Researcher: The target is a PqqD family protein from a Verrucomicrobiota bacterium: MTMDSIVVAGNDQVTTDLDGETIGLQMANGIYFNLNPVGTSVWKLIQEPRKVRRIYEELINEYTVQPEVCERDLLALLQQLAEAQLVIVES

The starting binder is this nanobody, numbered sequentially along its chain: EVQLVESGGGLVQAGESLRLSCAASGSIDPNPFMGWYRQPPGKQREGVAAISNNGLKLYAESVKGRFAISKANAKNTVYLQMNSLRPEDTAVYYCKVEQGSDDYWGQGTQVTVSS

Predicted complex (target, then binder):
């Protein structure tokens, strides 16, 4: 997973917003997931294929955070979502 | 390497609560993926809940609404609050840490729920 990777949410989830957070169910494996407000912002951006660098740019504009912390944490979140089969890495 | 110490298991009655703790030590990444698995008697180990430092939480359908995972990041300690316990929750509960390409497992703690 790099800043030049293209990511998209998988198509096997049902989600809803609750108080700025995401609650979802991954249908194939019956796993429930919860995303906090920052994770919800990322989740909304990847409903269509999106380059990671583009997501980073949106987060830097939306939140007060150090650039290197944002990059590190965004890459970690996307990697963890991919490992949970919630995100597809397209290239 | 990473070492994991689970605690908080025991024998309880159905409907009661337990809180499991897992303390991780050693070479911990900044954003490890930490969680709980369980192995019921005579069954395969199954995922229960997981948490990341980035606000991602996962729950198996069978425990959603009853169990809550949380983390004390400063101590690399993950907790599993288990409410409304049922006999089918009887299992050995294992802590797991995923970081890089490595998986680390605890020794397990027994949870027994009597009817």

Modeller: However plausible, the structures and binding effects here are all computed predictions, not measurements.

Researcher: Does the binder change L58V strengthen its hold on the target?

Modeller: No, predicted binding gets much weaker, so the starting design remains the current lead. The binder's Leu58, in CDR2, rests against target Ile31 and Phe33. With valine, no reliable bound arrangement emerges. The shorter side chain may fail to reach that hydrophobic patch.

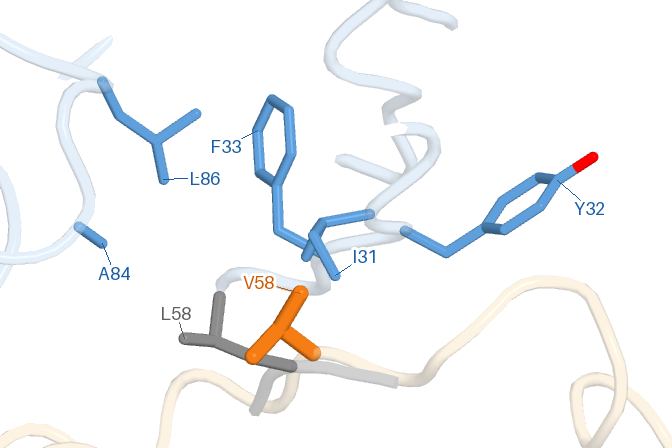
L58V overlaid on the earlier pose, with the old side chain gray, the new one orange, and target residues including Ile31 and Phe33 blue. In every panel, a dashed line is a polar contact in that particular model; a bond that most other predictions lack is treated as absent in the text.

Researcher: Does the pair S52N and Y59F do anything to binding at all?

Modeller: Yes, it sharply weakens predicted binding. In the binder's CDR2, Ser52 hydrogen-bonds to target Gln80, and Tyr59 pairs its backbone with target Tyr32. The variant cannot be placed with confidence, and neither change can be blamed alone.

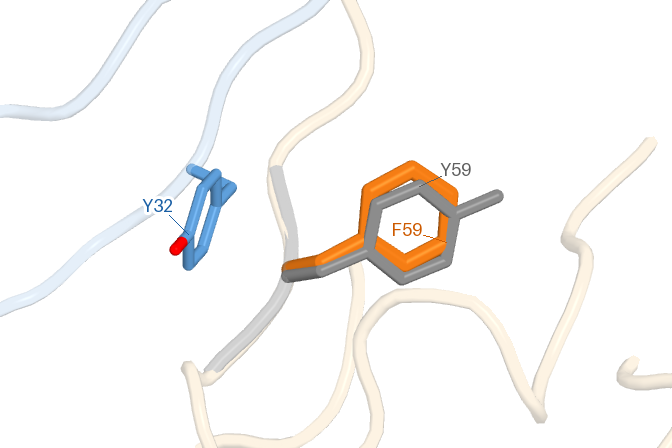
The Y59F change beside target Tyr32.

Researcher: True or false: relative to the current lead, L56F would favor binding.

Modeller: False; predicted binding is about the same, so leucine stays. The binder's Leu56, in CDR2, touches target Leu35, Gln80 and Leu81, and phenylalanine also reaches Leu77, Ala84 and Leu86. Among other shifts, binder Gly55 and Glu61 lose their backbone hydrogen bonds to the target, which may offset the extra packing.

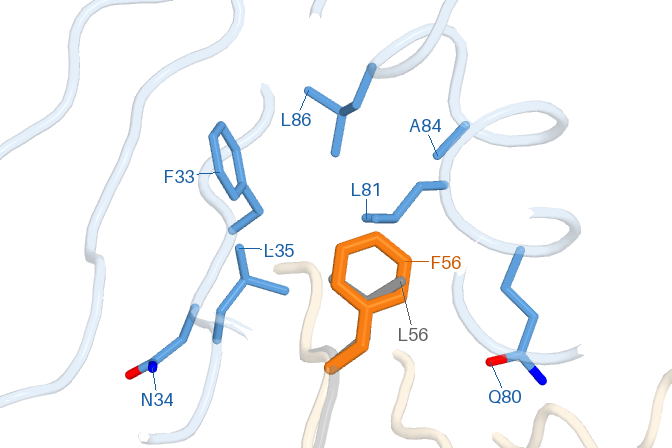
L56F among target Leu35, Gln80, Leu81, Ala84 and Leu86.

Researcher: Does the N31Y design retain, exceed or fall short of the current lead's binding?

Modeller: It falls short in the prediction. The binder's Asn31, in CDR1, hydrogen-bonds to target Asp73, touches Ala76 and bonds through its backbone to Gln80. The tyrosine design has no dependable pose; a bulky ring may fit this spot less well than a small amide.

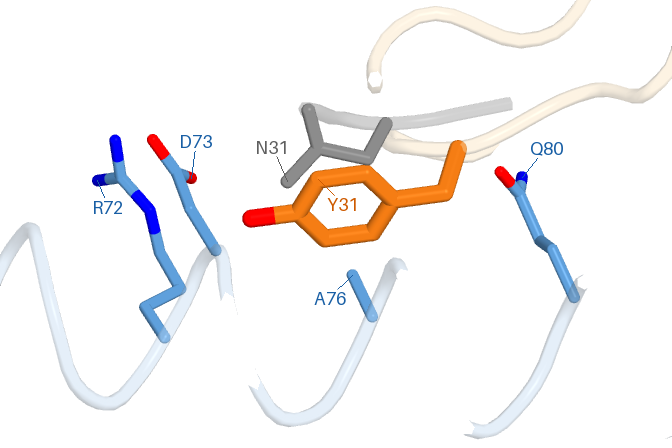
N31Y near target Arg72, Asp73, Ala76 and Gln80.

Researcher: Does N31K strengthen the hold instead?

Modeller: No, computed binding gets far weaker. Lysine might seem a natural partner for target Asp73, but no convincing complex appears to support a salt bridge. As with tyrosine, the larger side chain may be a poor substitute for the compact asparagine.

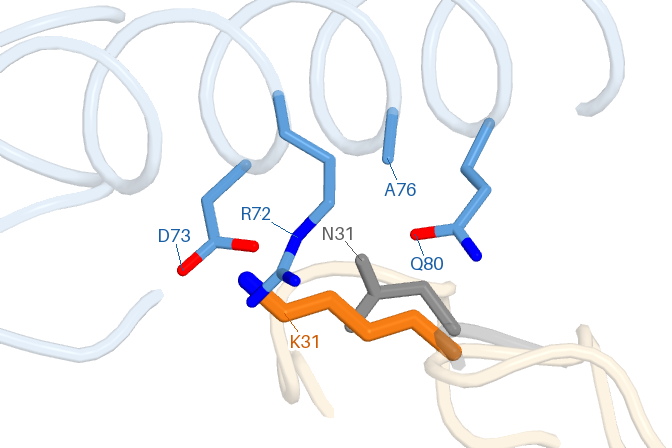
N31K overlaid on the earlier pose, near target Asp73, Ala76 and Gln80.

Researcher: Does F33W in the binder affect binding at all?

Modeller: Yes, it strengthens predicted binding, and this design becomes the current lead. The binder's Phe33, in CDR1, lies against target Gln80. Tryptophan keeps that contact and adds a hydrogen bond to target Glu83, so its ring NH plausibly helps. Elsewhere, binder Asn54 gains a hydrogen bond to target Gln80, while the losses include binder Asn31's bond to target Asp73 and binder Gly55's to target Asn36.

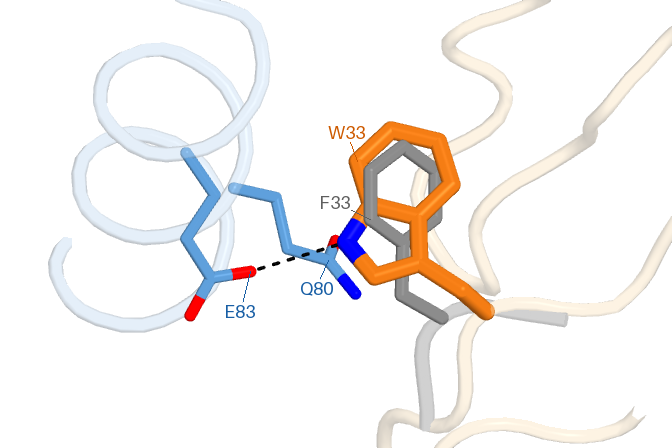
F33W beside target Gln80 and Glu83.

Researcher: True or false: adding L56M and Y59I to this lead would favor binding.

Modeller: False; the pair is predicted to disfavor it strongly. Binder Met56 keeps leucine's contacts with target Leu81 and Leu86 and adds Leu35. Binder Ile59 keeps the backbone bond to target Tyr32 and also leans against it. These contacts do not explain the drop, and neither change is kept.

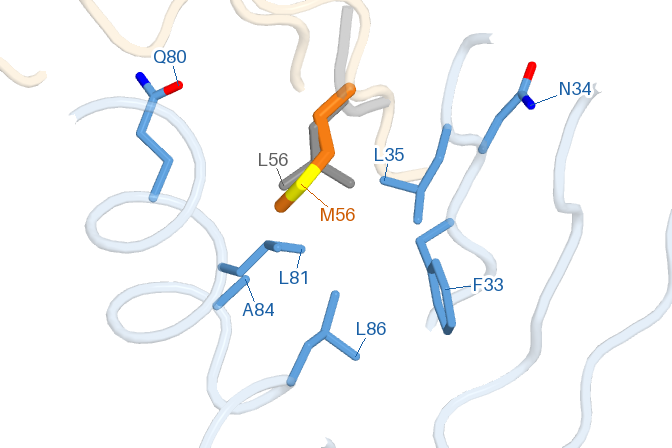
L56M among target Leu35, Leu81 and Leu86.

Researcher: Does W33I retain, exceed or fall short of the current lead's binding?

Modeller: It is predicted to fall far short, with no trustworthy pose. Isoleucine has neither the broad ring that binder Trp33 lays against target Gln80 nor a donor for target Glu83, which may account for the loss.

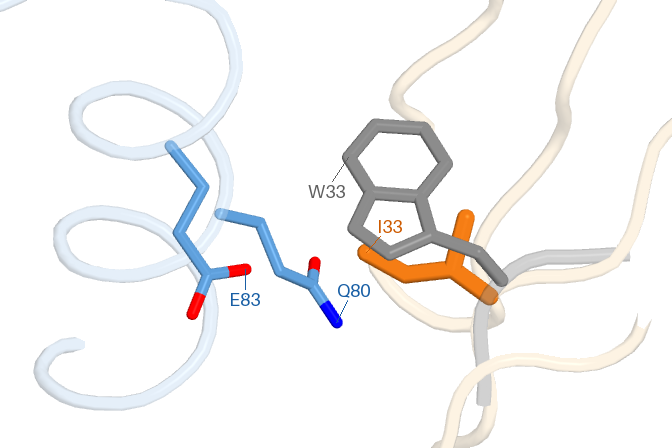
W33I beside target Gln80 and Glu83.

Researcher: Do N54H and Y59F together strengthen the binder's hold?

Modeller: Yes, modelled binding strengthens, and both join F33W in the current lead. In CDR2, binder Asn54 touches target Leu77 and hydrogen-bonds to Asn36 and Gln80. Histidine gives up those bonds and lies along the target helix at Asp73, Ala76 and Leu77, while binder Gly55 regains its backbone bond to target Asn36. Binder Phe59 keeps the backbone pairing with target Tyr32. Better packing may contribute, but neither change can take the credit alone.

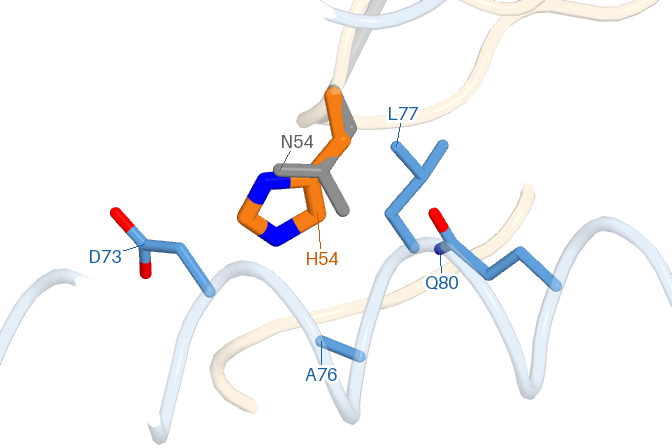
N54H near target Asp73, Ala76, Leu77 and Gln80.

Researcher: Does L58F make any difference to binding?

Modeller: Yes, it weakens it in the prediction. Binder Leu58 now touches target Ile31, Phe33 and Ala84, and phenylalanine adds Leu86. However, binder Leu56 loses target Leu86, and binder Trp33 loses target Ala84. The larger ring seems to gain contact at its neighbors' expense.

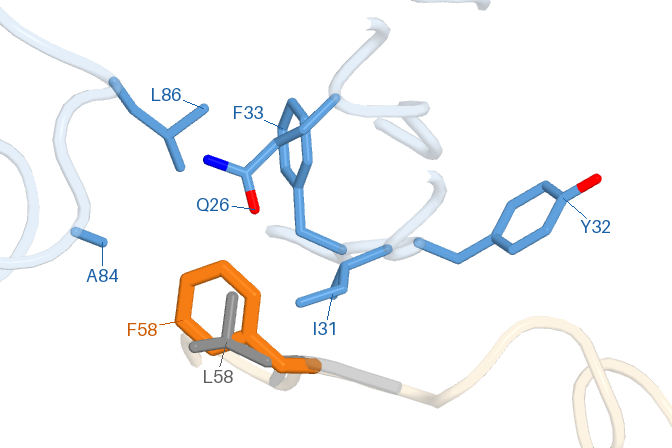
L58F among target Ile31, Phe33, Ala84 and Leu86.

Researcher: True or false: G55L would favor binding over the current lead.

Modeller: False; it is expected to disfavor binding heavily. Leucine preserves this CDR2 glycine's backbone bond to target Asn36 and adds packing against Asn36 and Leu77. But binder His54 loses target Asp73 and Ala76, and binder Trp33 loses target Ala84. A side chain here may nudge the loop away from the helix.

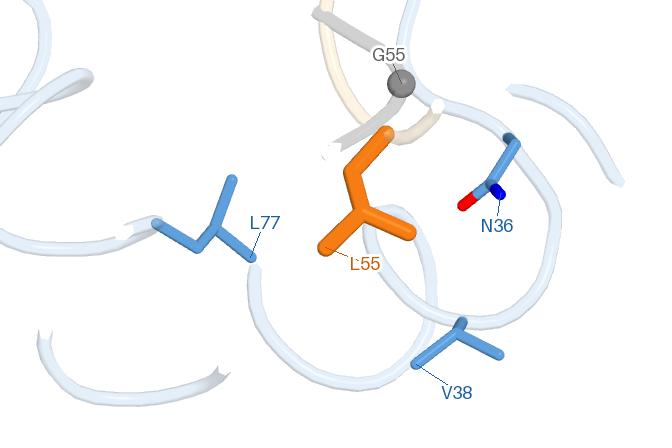
G55L near target Asn36, Val38 and Leu77.

Researcher: Does F59V match, exceed or fall short of the current lead?

Modeller: Its predicted binding falls short. Valine keeps phenylalanine's backbone bond to target Tyr32. The binder's framework residue Glu61 gains a backbone bond to target Gly30, while binder Leu56 loses target Leu86. Those exchanges offer no clear explanation, though the result suggests that the side chain matters even where the bond comes from the backbone.

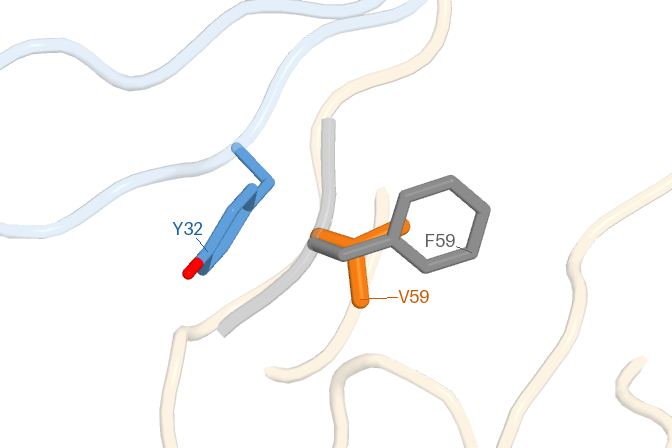
F59V beside target Tyr32.

Researcher: Does L58P strengthen the hold on the target?

Modeller: No, modelled binding gets much weaker, and the binder's placement is uncertain. Proline probably cannot replace leucine against target Ile31, Phe33 and Ala84. It may also distort the binder strand, where Lys57 and Phe59 pair with the target's backbone.

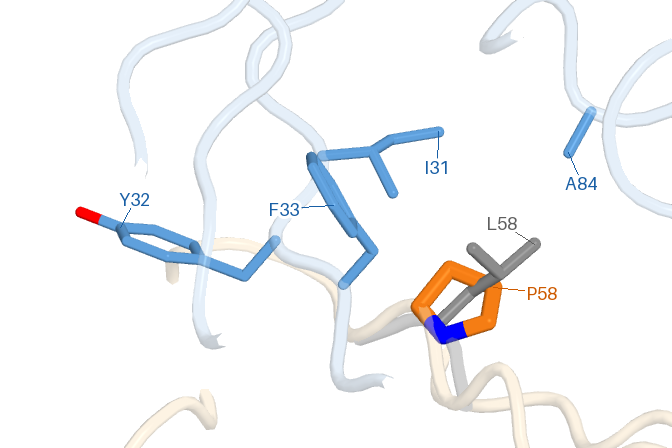
L58P overlaid on the earlier pose, near target Ile31, Phe33 and Ala84.

Researcher: Does S52T do anything to binding?

Modeller: Yes, it greatly strengthens predicted binding and is carried into the current lead. Binder Ser52 hydrogen-bonds to target Gln80, whereas threonine nestles against that residue. Binder Leu56 loses target Leu86, and binder Leu58 loses target Ala84. The added methyl group may improve the fit or steady the loop, but the contacts alone do not explain so large a gain.

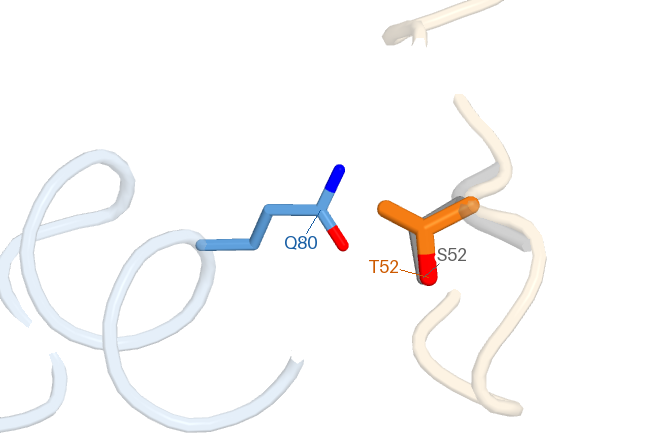
S52T beside target Gln80.

Researcher: True or false: H54Y with G55K would favor binding relative to this new lead.

Modeller: False; computed binding is far weaker. Binder Tyr54 keeps histidine's contacts with target Asp73 and Ala76 but loses Leu77. Binder Lys55 retains the backbone bond to target Asn36 and presses against it, and binder Thr52 gains a hydrogen bond to target Gln80. Losing glycine may again be costly, as with G55L, though this pair does not isolate it.

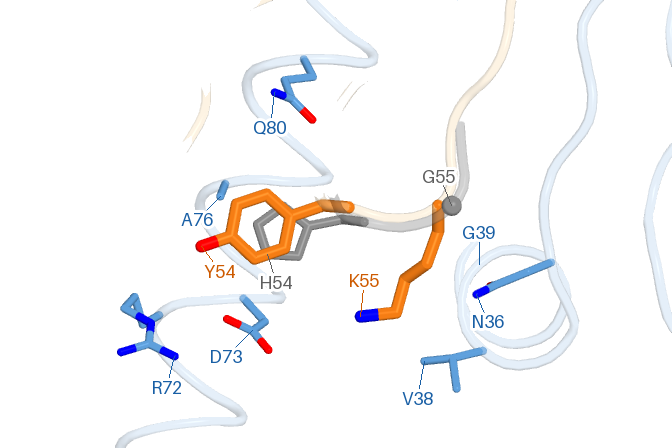
H54Y and G55K near target Asn36, Asp73, Ala76 and Gln80.

Researcher: On the current lead, does N31Y retain, exceed or fall short of its binding?

Modeller: It falls short in this prediction too. Binder Asn31 bonds through its backbone to target Gln80, while tyrosine finds no lasting target contact. Binder Thr52 and Asn53 gain hydrogen bonds to target Gln80, and binder Leu58 regains target Ala84, apparently without making up the difference.

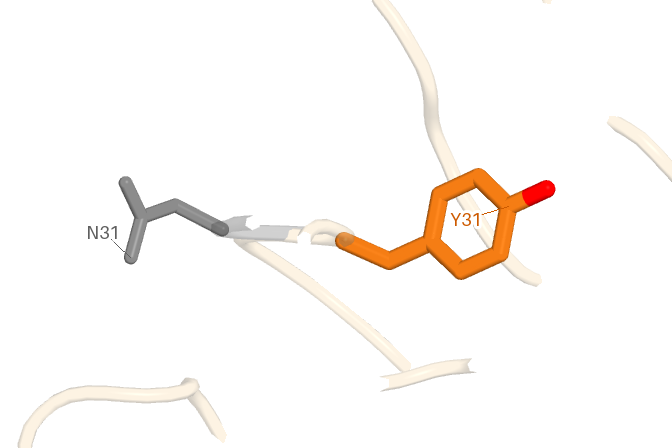
N31Y with the old binder overlaid on the new pose and no target residue close enough to draw.

Researcher: Does W33H strengthen the binder's grip?

Modeller: No, it is expected to be far weaker, and no reliable complex emerges. Binder Trp33 rests on target Gln80 and Ala84 while hydrogen-bonding to Glu83. Histidine is also aromatic and can donate a hydrogen bond, but it may be too small to span those residues.

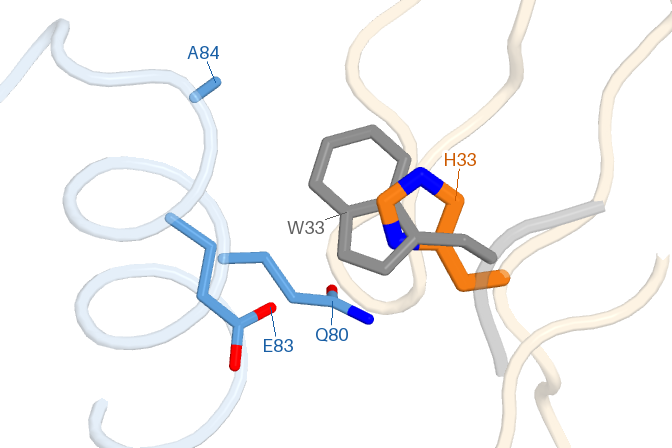
W33H overlaid on the earlier pose, near target Gln80, Glu83 and Ala84.

Researcher: Does W33N alter binding at all?

Modeller: Yes, it severely weakens predicted binding and leaves the pose unresolved. Asparagine offers a donor but probably lacks tryptophan's reach to target Glu83 and its surface for Gln80 and Ala84.

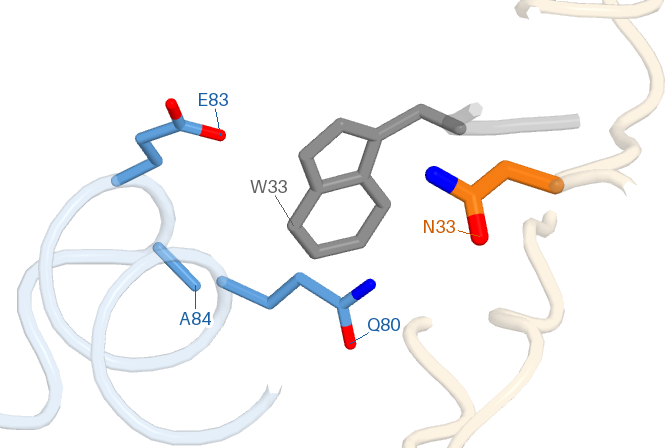
W33N near target Gln80, Glu83 and Ala84.

Researcher: Which design is best overall?

Modeller: The one carrying F33W, S52T, N54H and Y59F. Its interface is confidently modelled, and its predicted binding is far better than the starting design's.

Its sequence is: EVQLVESGGGLVQAGESLRLSCAASGSIDPNPWMGWYRQPPGKQREGVAAITNHGLKLFAESVKGRFAISKANAKNTVYLQMNSLRPEDTAVYYCKVEQGSDDYWGQGTQVTVSS

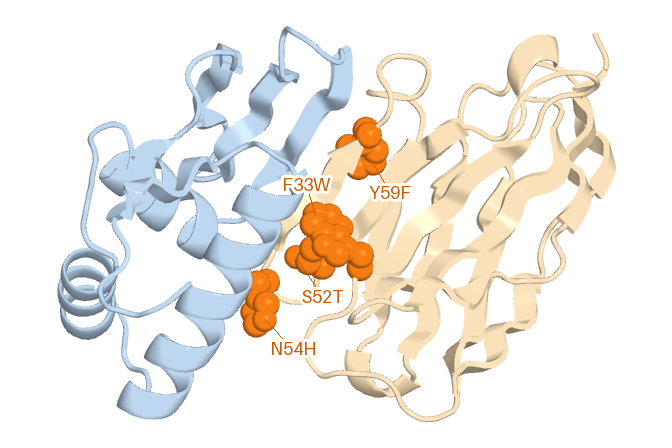
The whole final complex, with the target pale blue, the binder pale orange and the side chains from F33W, S52T, N54H and Y59F as orange spheres.

Researcher: What does this target want from a binder?

Modeller: The predictions favor a binder that pairs with a target strand while covering the nearby helix. In CDR2, binder Gly55, Lys57 and Phe59 make backbone bonds to target Asn36, Asn34 and Tyr32, respectively. Binder Leu56 supplies a hydrophobic side chain for target Leu35 and Leu81, with phenylalanine doing about as well, and binder Leu58 suits target Ile31 and Phe33. The binder's framework Glu61 and Lys64 rest against target Tyr32.

On the helix, target Gln80 is central, meeting binder Asn31, Trp33, Thr52 and Leu56. The favored binder has a compact asparagine at 31, threonine at 52, and tryptophan at 33, whose large ring also donates a hydrogen bond to target Glu83. Histidine at 54 covers more of the helix, though its benefit is seen only together with Y59F.

The predictions argue against tyrosine or lysine at binder position 31, smaller replacements for Trp33, bulky residues in place of Gly55, and valine, proline or phenylalanine at 58. At 59, they favor an aromatic ring over a beta-branched side chain, with valine the direct evidence. Extra contacts at one position are a poor guide, since they can come with losses next door.